User: The surface in question is a patch of helices, loops and a little strand on the adaptor-binding domain of human PI3K catalytic subunit alpha. The binder is a nanobody.

Target: MPPRILVECLLPNGMIVTLECLREATLITIKHELFKEARKYPLHQLLQDESSYIFVSVTQEAEREEFFDETRRLCDLRLFQPFLKVIEPV

Starting binder: EVQLVESGGGLVQPGGSLTLSCAASGFTSSDIIYAWYRQAPGKKRELVAYIYYNGKARYMKSVKGRFTISRDNAKNSVYLQMNSLRAEDTAVYYCAALEIGSNPLYWGQGTLVTVSS

How are substitutions judged?

Reply: Each round is compared with the template, the best design so far. All structures and outcomes are computed, with none measured experimentally. Numbering is sequential along each chain, without an antibody scheme.

User: True or false: Y53S with L98I weakens predicted binding.

Reply: False; it barely shifts, and the start remains the template. These substitutions lie in the binding loops CDR2 and CDR3, but neither design docks reliably enough to read contacts.

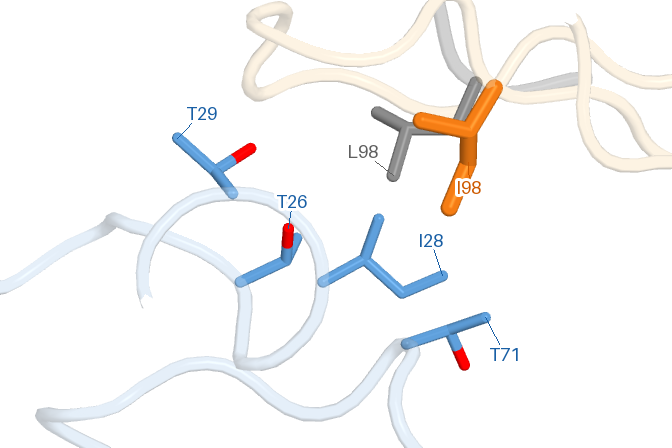
L98I near target T26, I28, T29 and T71, with the old side chain gray, the new orange and target residues blue. Dashes in these pictures mark polar contacts in a single prediction; the text goes by what most predictions agree on, which may be fewer bonds.

User: Is Y52S with I100L expected to increase affinity?

Reply: No; a decrease is expected, so both are dropped. CDR2 loses an aromatic ring and CDR3 changes side-chain branching, but without a dependable pose, contacts cannot explain the decline.

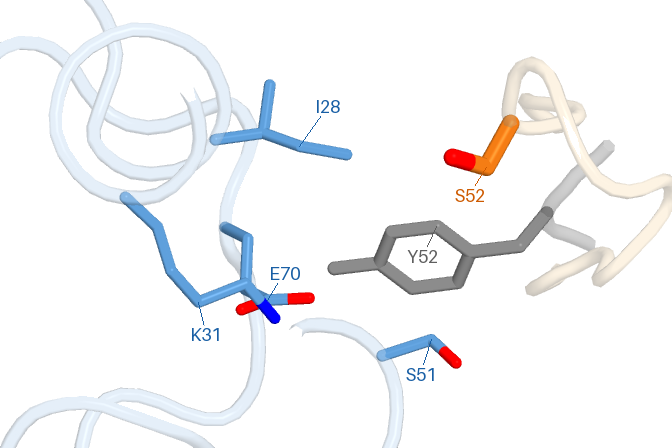
Y52S near target I28, K31, S51 and E70.

User: K56R with I100P: good or bad for binding?

Reply: Good; predicted affinity rises, and this becomes the template. A credible pose emerges. In CDR2, R56 lies against target S51 and S52, hydrogen-bonding to S52 and the S51 backbone. In CDR3, P100 rests on target H32. Arginine offers more hydrogen-bond donors than lysine and proline may stiffen the loop, but their contributions cannot be separated.

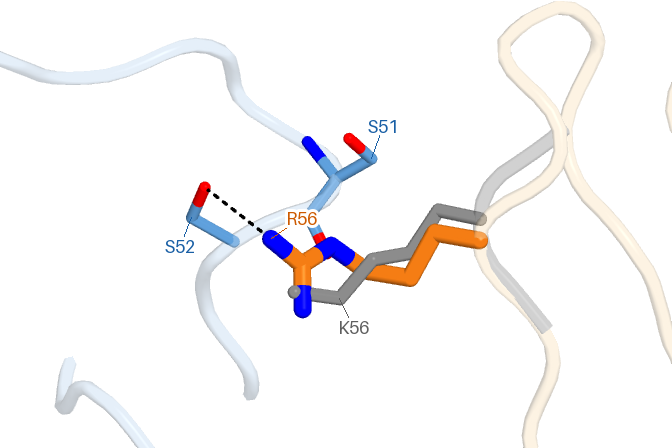
K56R beside target S51 and S52.

User: True or false: Y52T weakens binding.

Reply: True; predicted binding is far weaker, so the template stays. Binder Y52 hydrogen-bonds to target K31 and E70 and leans on S51. Threonine is probably too short to span these partners, and the pose becomes uncertain.

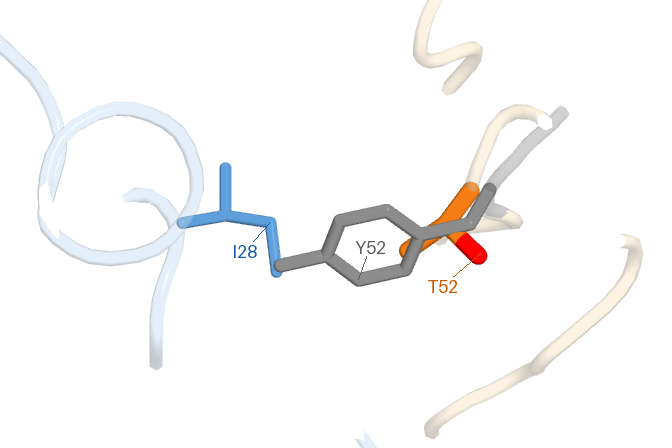
Y52T near target I28, with the old binder laid onto the new pose.

User: Should R56Q with N103F raise affinity?

Reply: No; a large drop is expected, with no reliable pose, and neither is kept. Glutamine may not reproduce R56's bonds to the target serines. Binder N103 only grazes the target around T26, where phenylalanine might be too bulky.

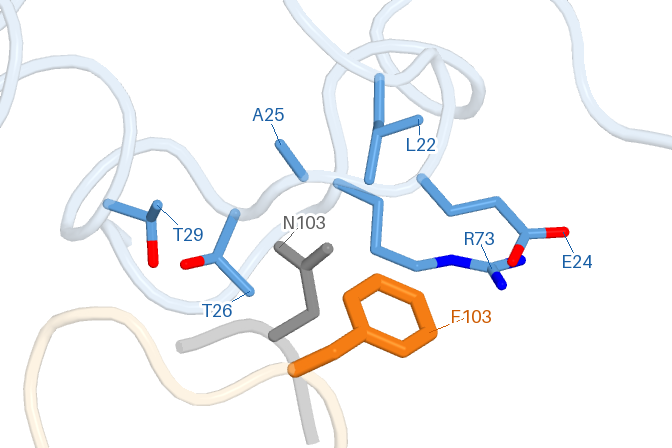
N103F near target L22, E24, A25, T26, T29 and R73.

User: R56S with G101Q: good idea or bad?

Reply: Bad; modelled binding falls sharply, docking becomes doubtful, and both are discarded. Serine lacks arginine's reach toward target S51 and S52. Replacing G101, which skims target T29, H32 and E33, could also contribute.

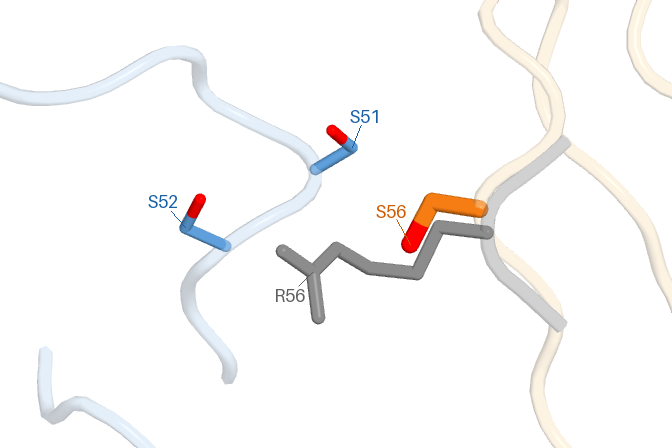
R56S beside target S51 and S52.

User: True or false: Y52K, Y53K and R58H together weaken binding.

Reply: True, by a wide predicted margin, so the template stands. Binder Y53 only brushes target D49, but R58 forms a salt bridge with target E70, bonds to the S51 backbone and covers I54 and F68. Replacing it along with Y52 plausibly explains why no clear pose survives.

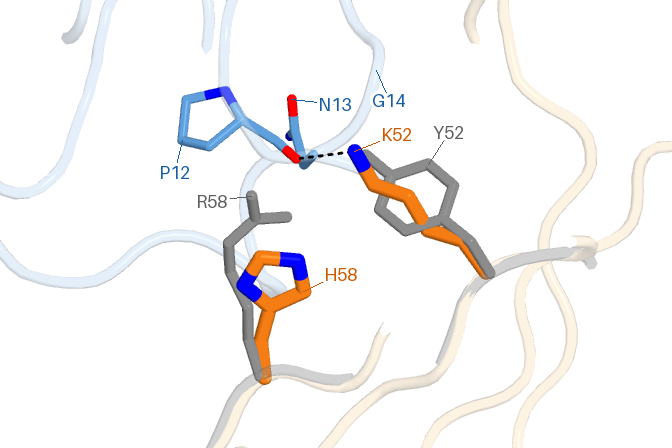
Y52K and R58H near target P12, N13 and G14, with the old binder laid onto the new pose.

User: Is Y52A with N103V expected to increase affinity?

Reply: No; a steep decrease is expected, with uncertain placement, and both are rejected. Alanine cannot make tyrosine's bonds to target K31 and E70. That fits the Y52T result, although valine may share the blame.

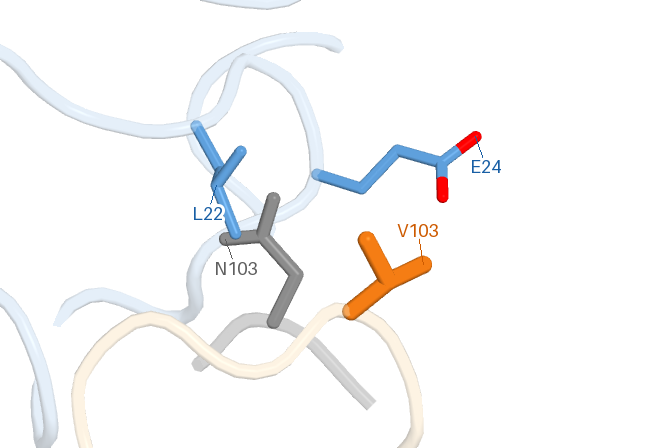
N103V near target L22 and E24, with the old binder laid onto the new pose.

User: G101E, N103D and L105Q: good or bad?

Reply: Good; computed affinity rises, and all three enter the template. Glancing CDR3 contacts become closer packing, E101 against target H32 and D103 against target T26. The binder's P100 backbone also gains a hydrogen bond to target T29. Position 105 has no steady partner before or after. The loop seems better seated, though no single substitution can take the credit.

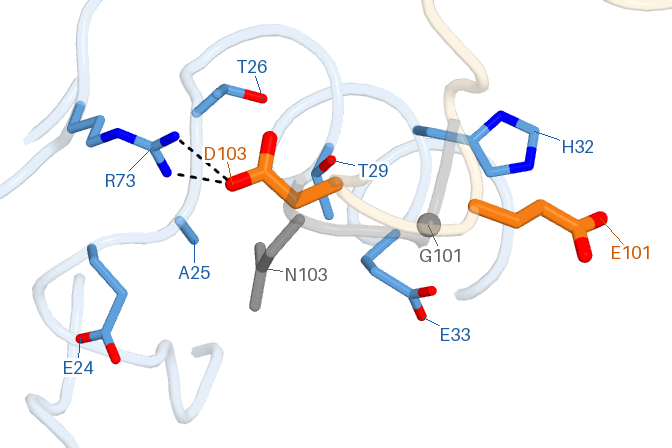
N103D and G101E with target residues including T26, T29, H32 and R73.

User: True or false: Y34M weakens binding.

Reply: False; predicted binding hardly moves, and Y34 stays. Neither side chain at this CDR1 position steadily touches the target. Elsewhere, binder Y37 and L47 settle against target T71, while binder Y53 loses a hydrogen bond to target D49.

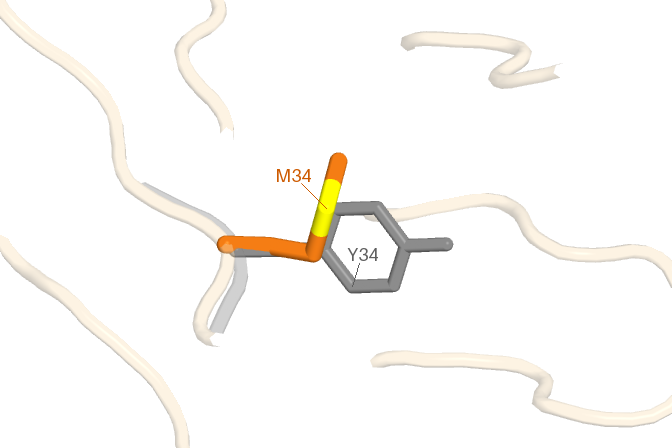
Y34M, with no target residue close enough to draw.

User: Should L98I alone raise affinity?

Reply: Yes, an increase is expected, and it joins the template. Leucine only skims target I28 and T71, whereas isoleucine packs against I28. Branching nearer the backbone probably fits this hydrophobic spot better. Its earlier appearance showed no gain, but that came with Y53S in a binder lacking a settled pose.

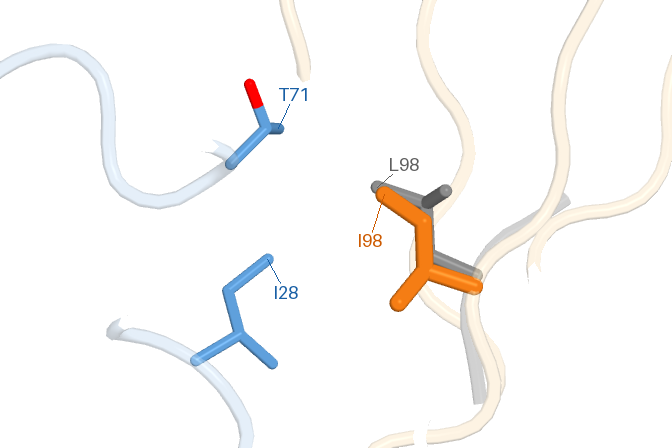
L98I beside target I28 and T71.

User: Y52S with E99S: good or bad?

Reply: Bad; predicted binding drops heavily, the pose is unreliable, and neither is adopted. Binder E99 scarcely reaches target T29, so losing tyrosine's bonds to target K31 and E70 is the likelier cause.

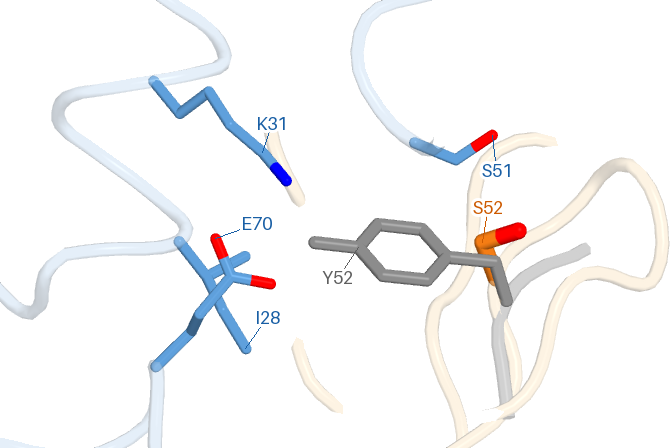
Y52S near target I28, K31, S51 and E70.

User: True or false: S30I with I33V weakens binding.

Reply: False; modelled binding strengthens, and both CDR1 substitutions carry forward. Position 30 makes no lasting contact either way, and V33 sits against target I28 as I33 did. Binder I98 gains packing with target T71 and binder Q105 a hydrogen bond to target R73, while Y53's bond to target D49 goes. The smaller valine may let CDR3 settle, but it is not tested alone.

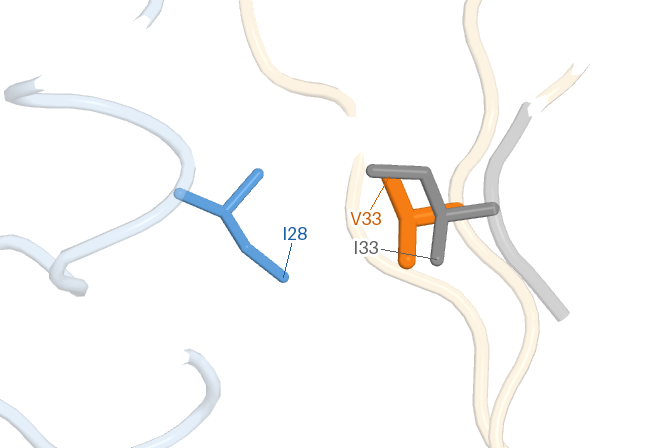
I33V beside target I28.

User: Are Y50K, I98H and E101Y together expected to increase affinity?

Reply: No; a large decrease is expected, without a trustworthy pose, so the template holds. Binder Y50 hydrogen-bonds to target E70 and the F68 backbone. Binder I98 covers target I28 and T71, and binder E101 bonds to target H32 and forms a salt bridge with K36. Disrupting any of these could matter.

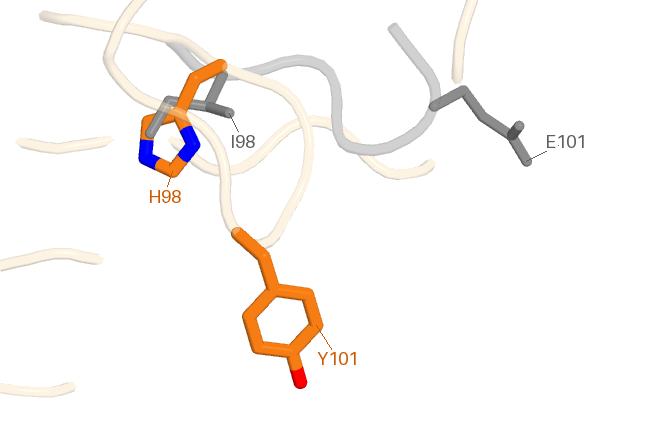
I98H and E101Y, with the old binder laid onto the new pose and no target residue close enough to draw.

User: R56K, E101G and Q105K: good or bad?

Reply: Slightly bad; predicted binding dips, and none is kept. K56 still touches target S51 but loses the backbone bond. G101 trades target H32 and K36 for a backbone bond to T29. K105 bonds to the target's T71 backbone instead of R73, and binder D103 loses its salt bridge to R73. New contacts from binder Y50 and R58 may cushion these losses.

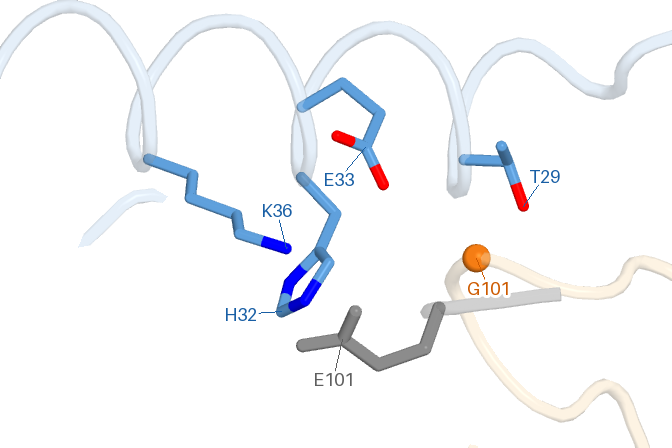
E101G near target T29, H32, E33 and K36.

User: True or false: E101D with Q105M weakens binding.

Reply: False; computed binding is about level, leaving the template unchanged. The shorter acid keeps both links to target H32 and K36. Methionine gives up the bond to target R73, and backbone bonds involving target T26 and T29 disappear, apparently at little net cost.

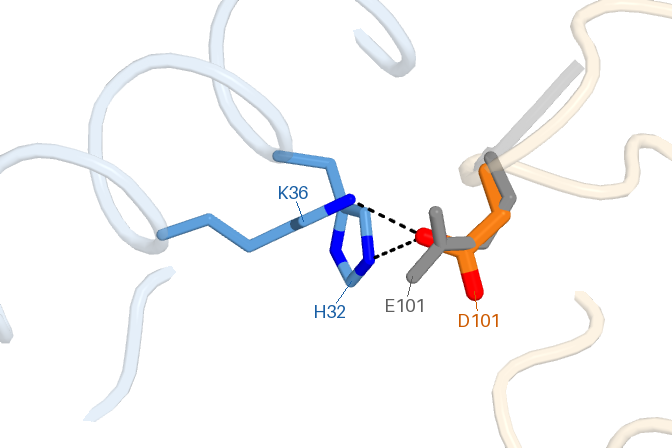
E101D beside target H32 and K36.

User: Should D31N raise affinity?

Reply: No; little change is expected, and D31 stays. Either CDR1 residue just brushes target H32. Binder Y53 regains its bond to target D49, perhaps offsetting lost contacts with target I54, K36 and R73.

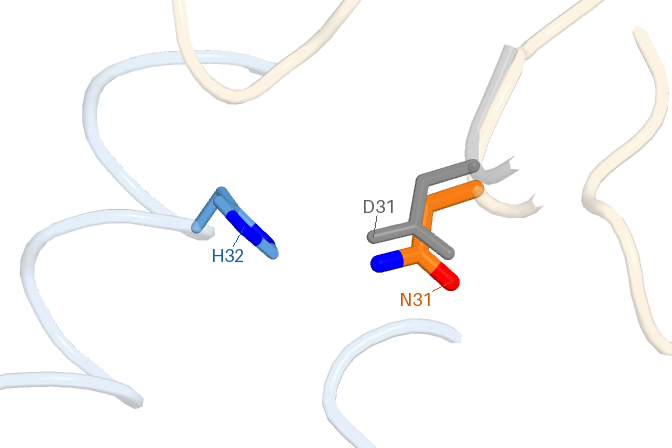
D31N near target H32.

User: E99D: good or bad?

Reply: Neither; predicted binding holds steady, and E99 remains. Both acids hardly reach target T29. Neighbouring binder P100 loses its contacts with target I28 and T29 without an evident penalty.

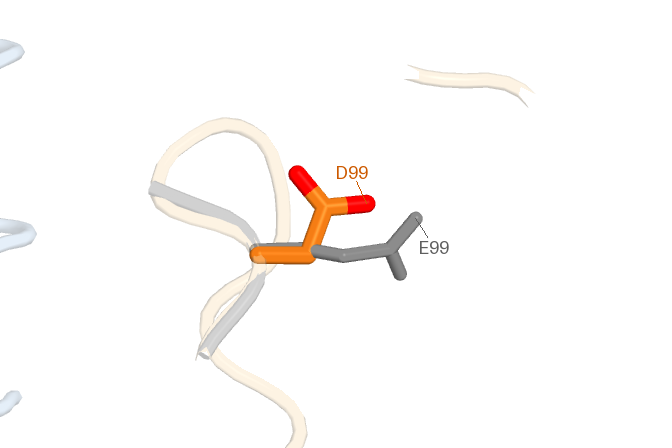
E99D, with no target residue close enough to draw.

User: Which design comes out best overall?

Reply: The one carrying S30I, I33V, K56R, L98I, I100P, G101E, N103D and L105Q. It is predicted to bind far better than the start, with moderate confidence in its interface.

Final binder: EVQLVESGGGLVQPGGSLTLSCAASGFTSIDIVYAWYRQAPGKKRELVAYIYYNGRARYMKSVKGRFTISRDNAKNSVYLQMNSLRAEDTAVYYCAAIEPESDPQYWGQGTLVTVSS

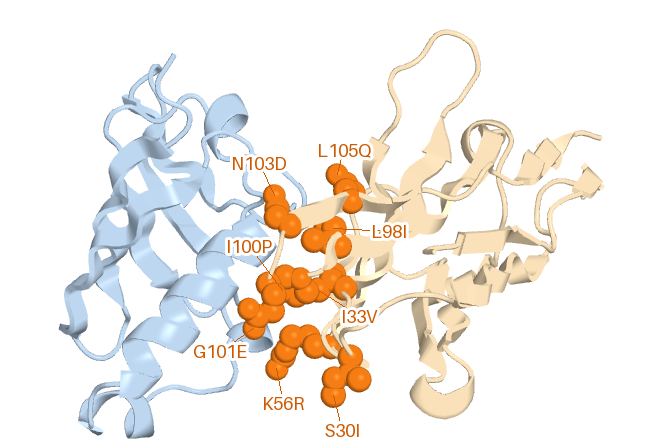
The final complex, target pale blue and binder pale orange, with side chains that differ from the start as orange spheres.

User: What does this target want from a binder?

Reply: The predictions favor long, hydrogen-bonding side chains in CDR2: tyrosines at 50 and 52 and arginine at 58 around target E70, plus arginine at 56 against target S51 and S52. Target I28 suits compact hydrophobic partners, here V33, I98 and P100. Acids at binder 101 and 103 complement target K36 and R73, while framework Y37, L47 and M60 cover target F68, D69 and T71.

Single substitutions support Y52 and I98 most directly; the other preferences rest on combined substitutions and modelled contacts. The predictions argue against replacing Y52 and, less certainly, against removing the positive charge at 56 or 58, or putting a polar side chain at 98.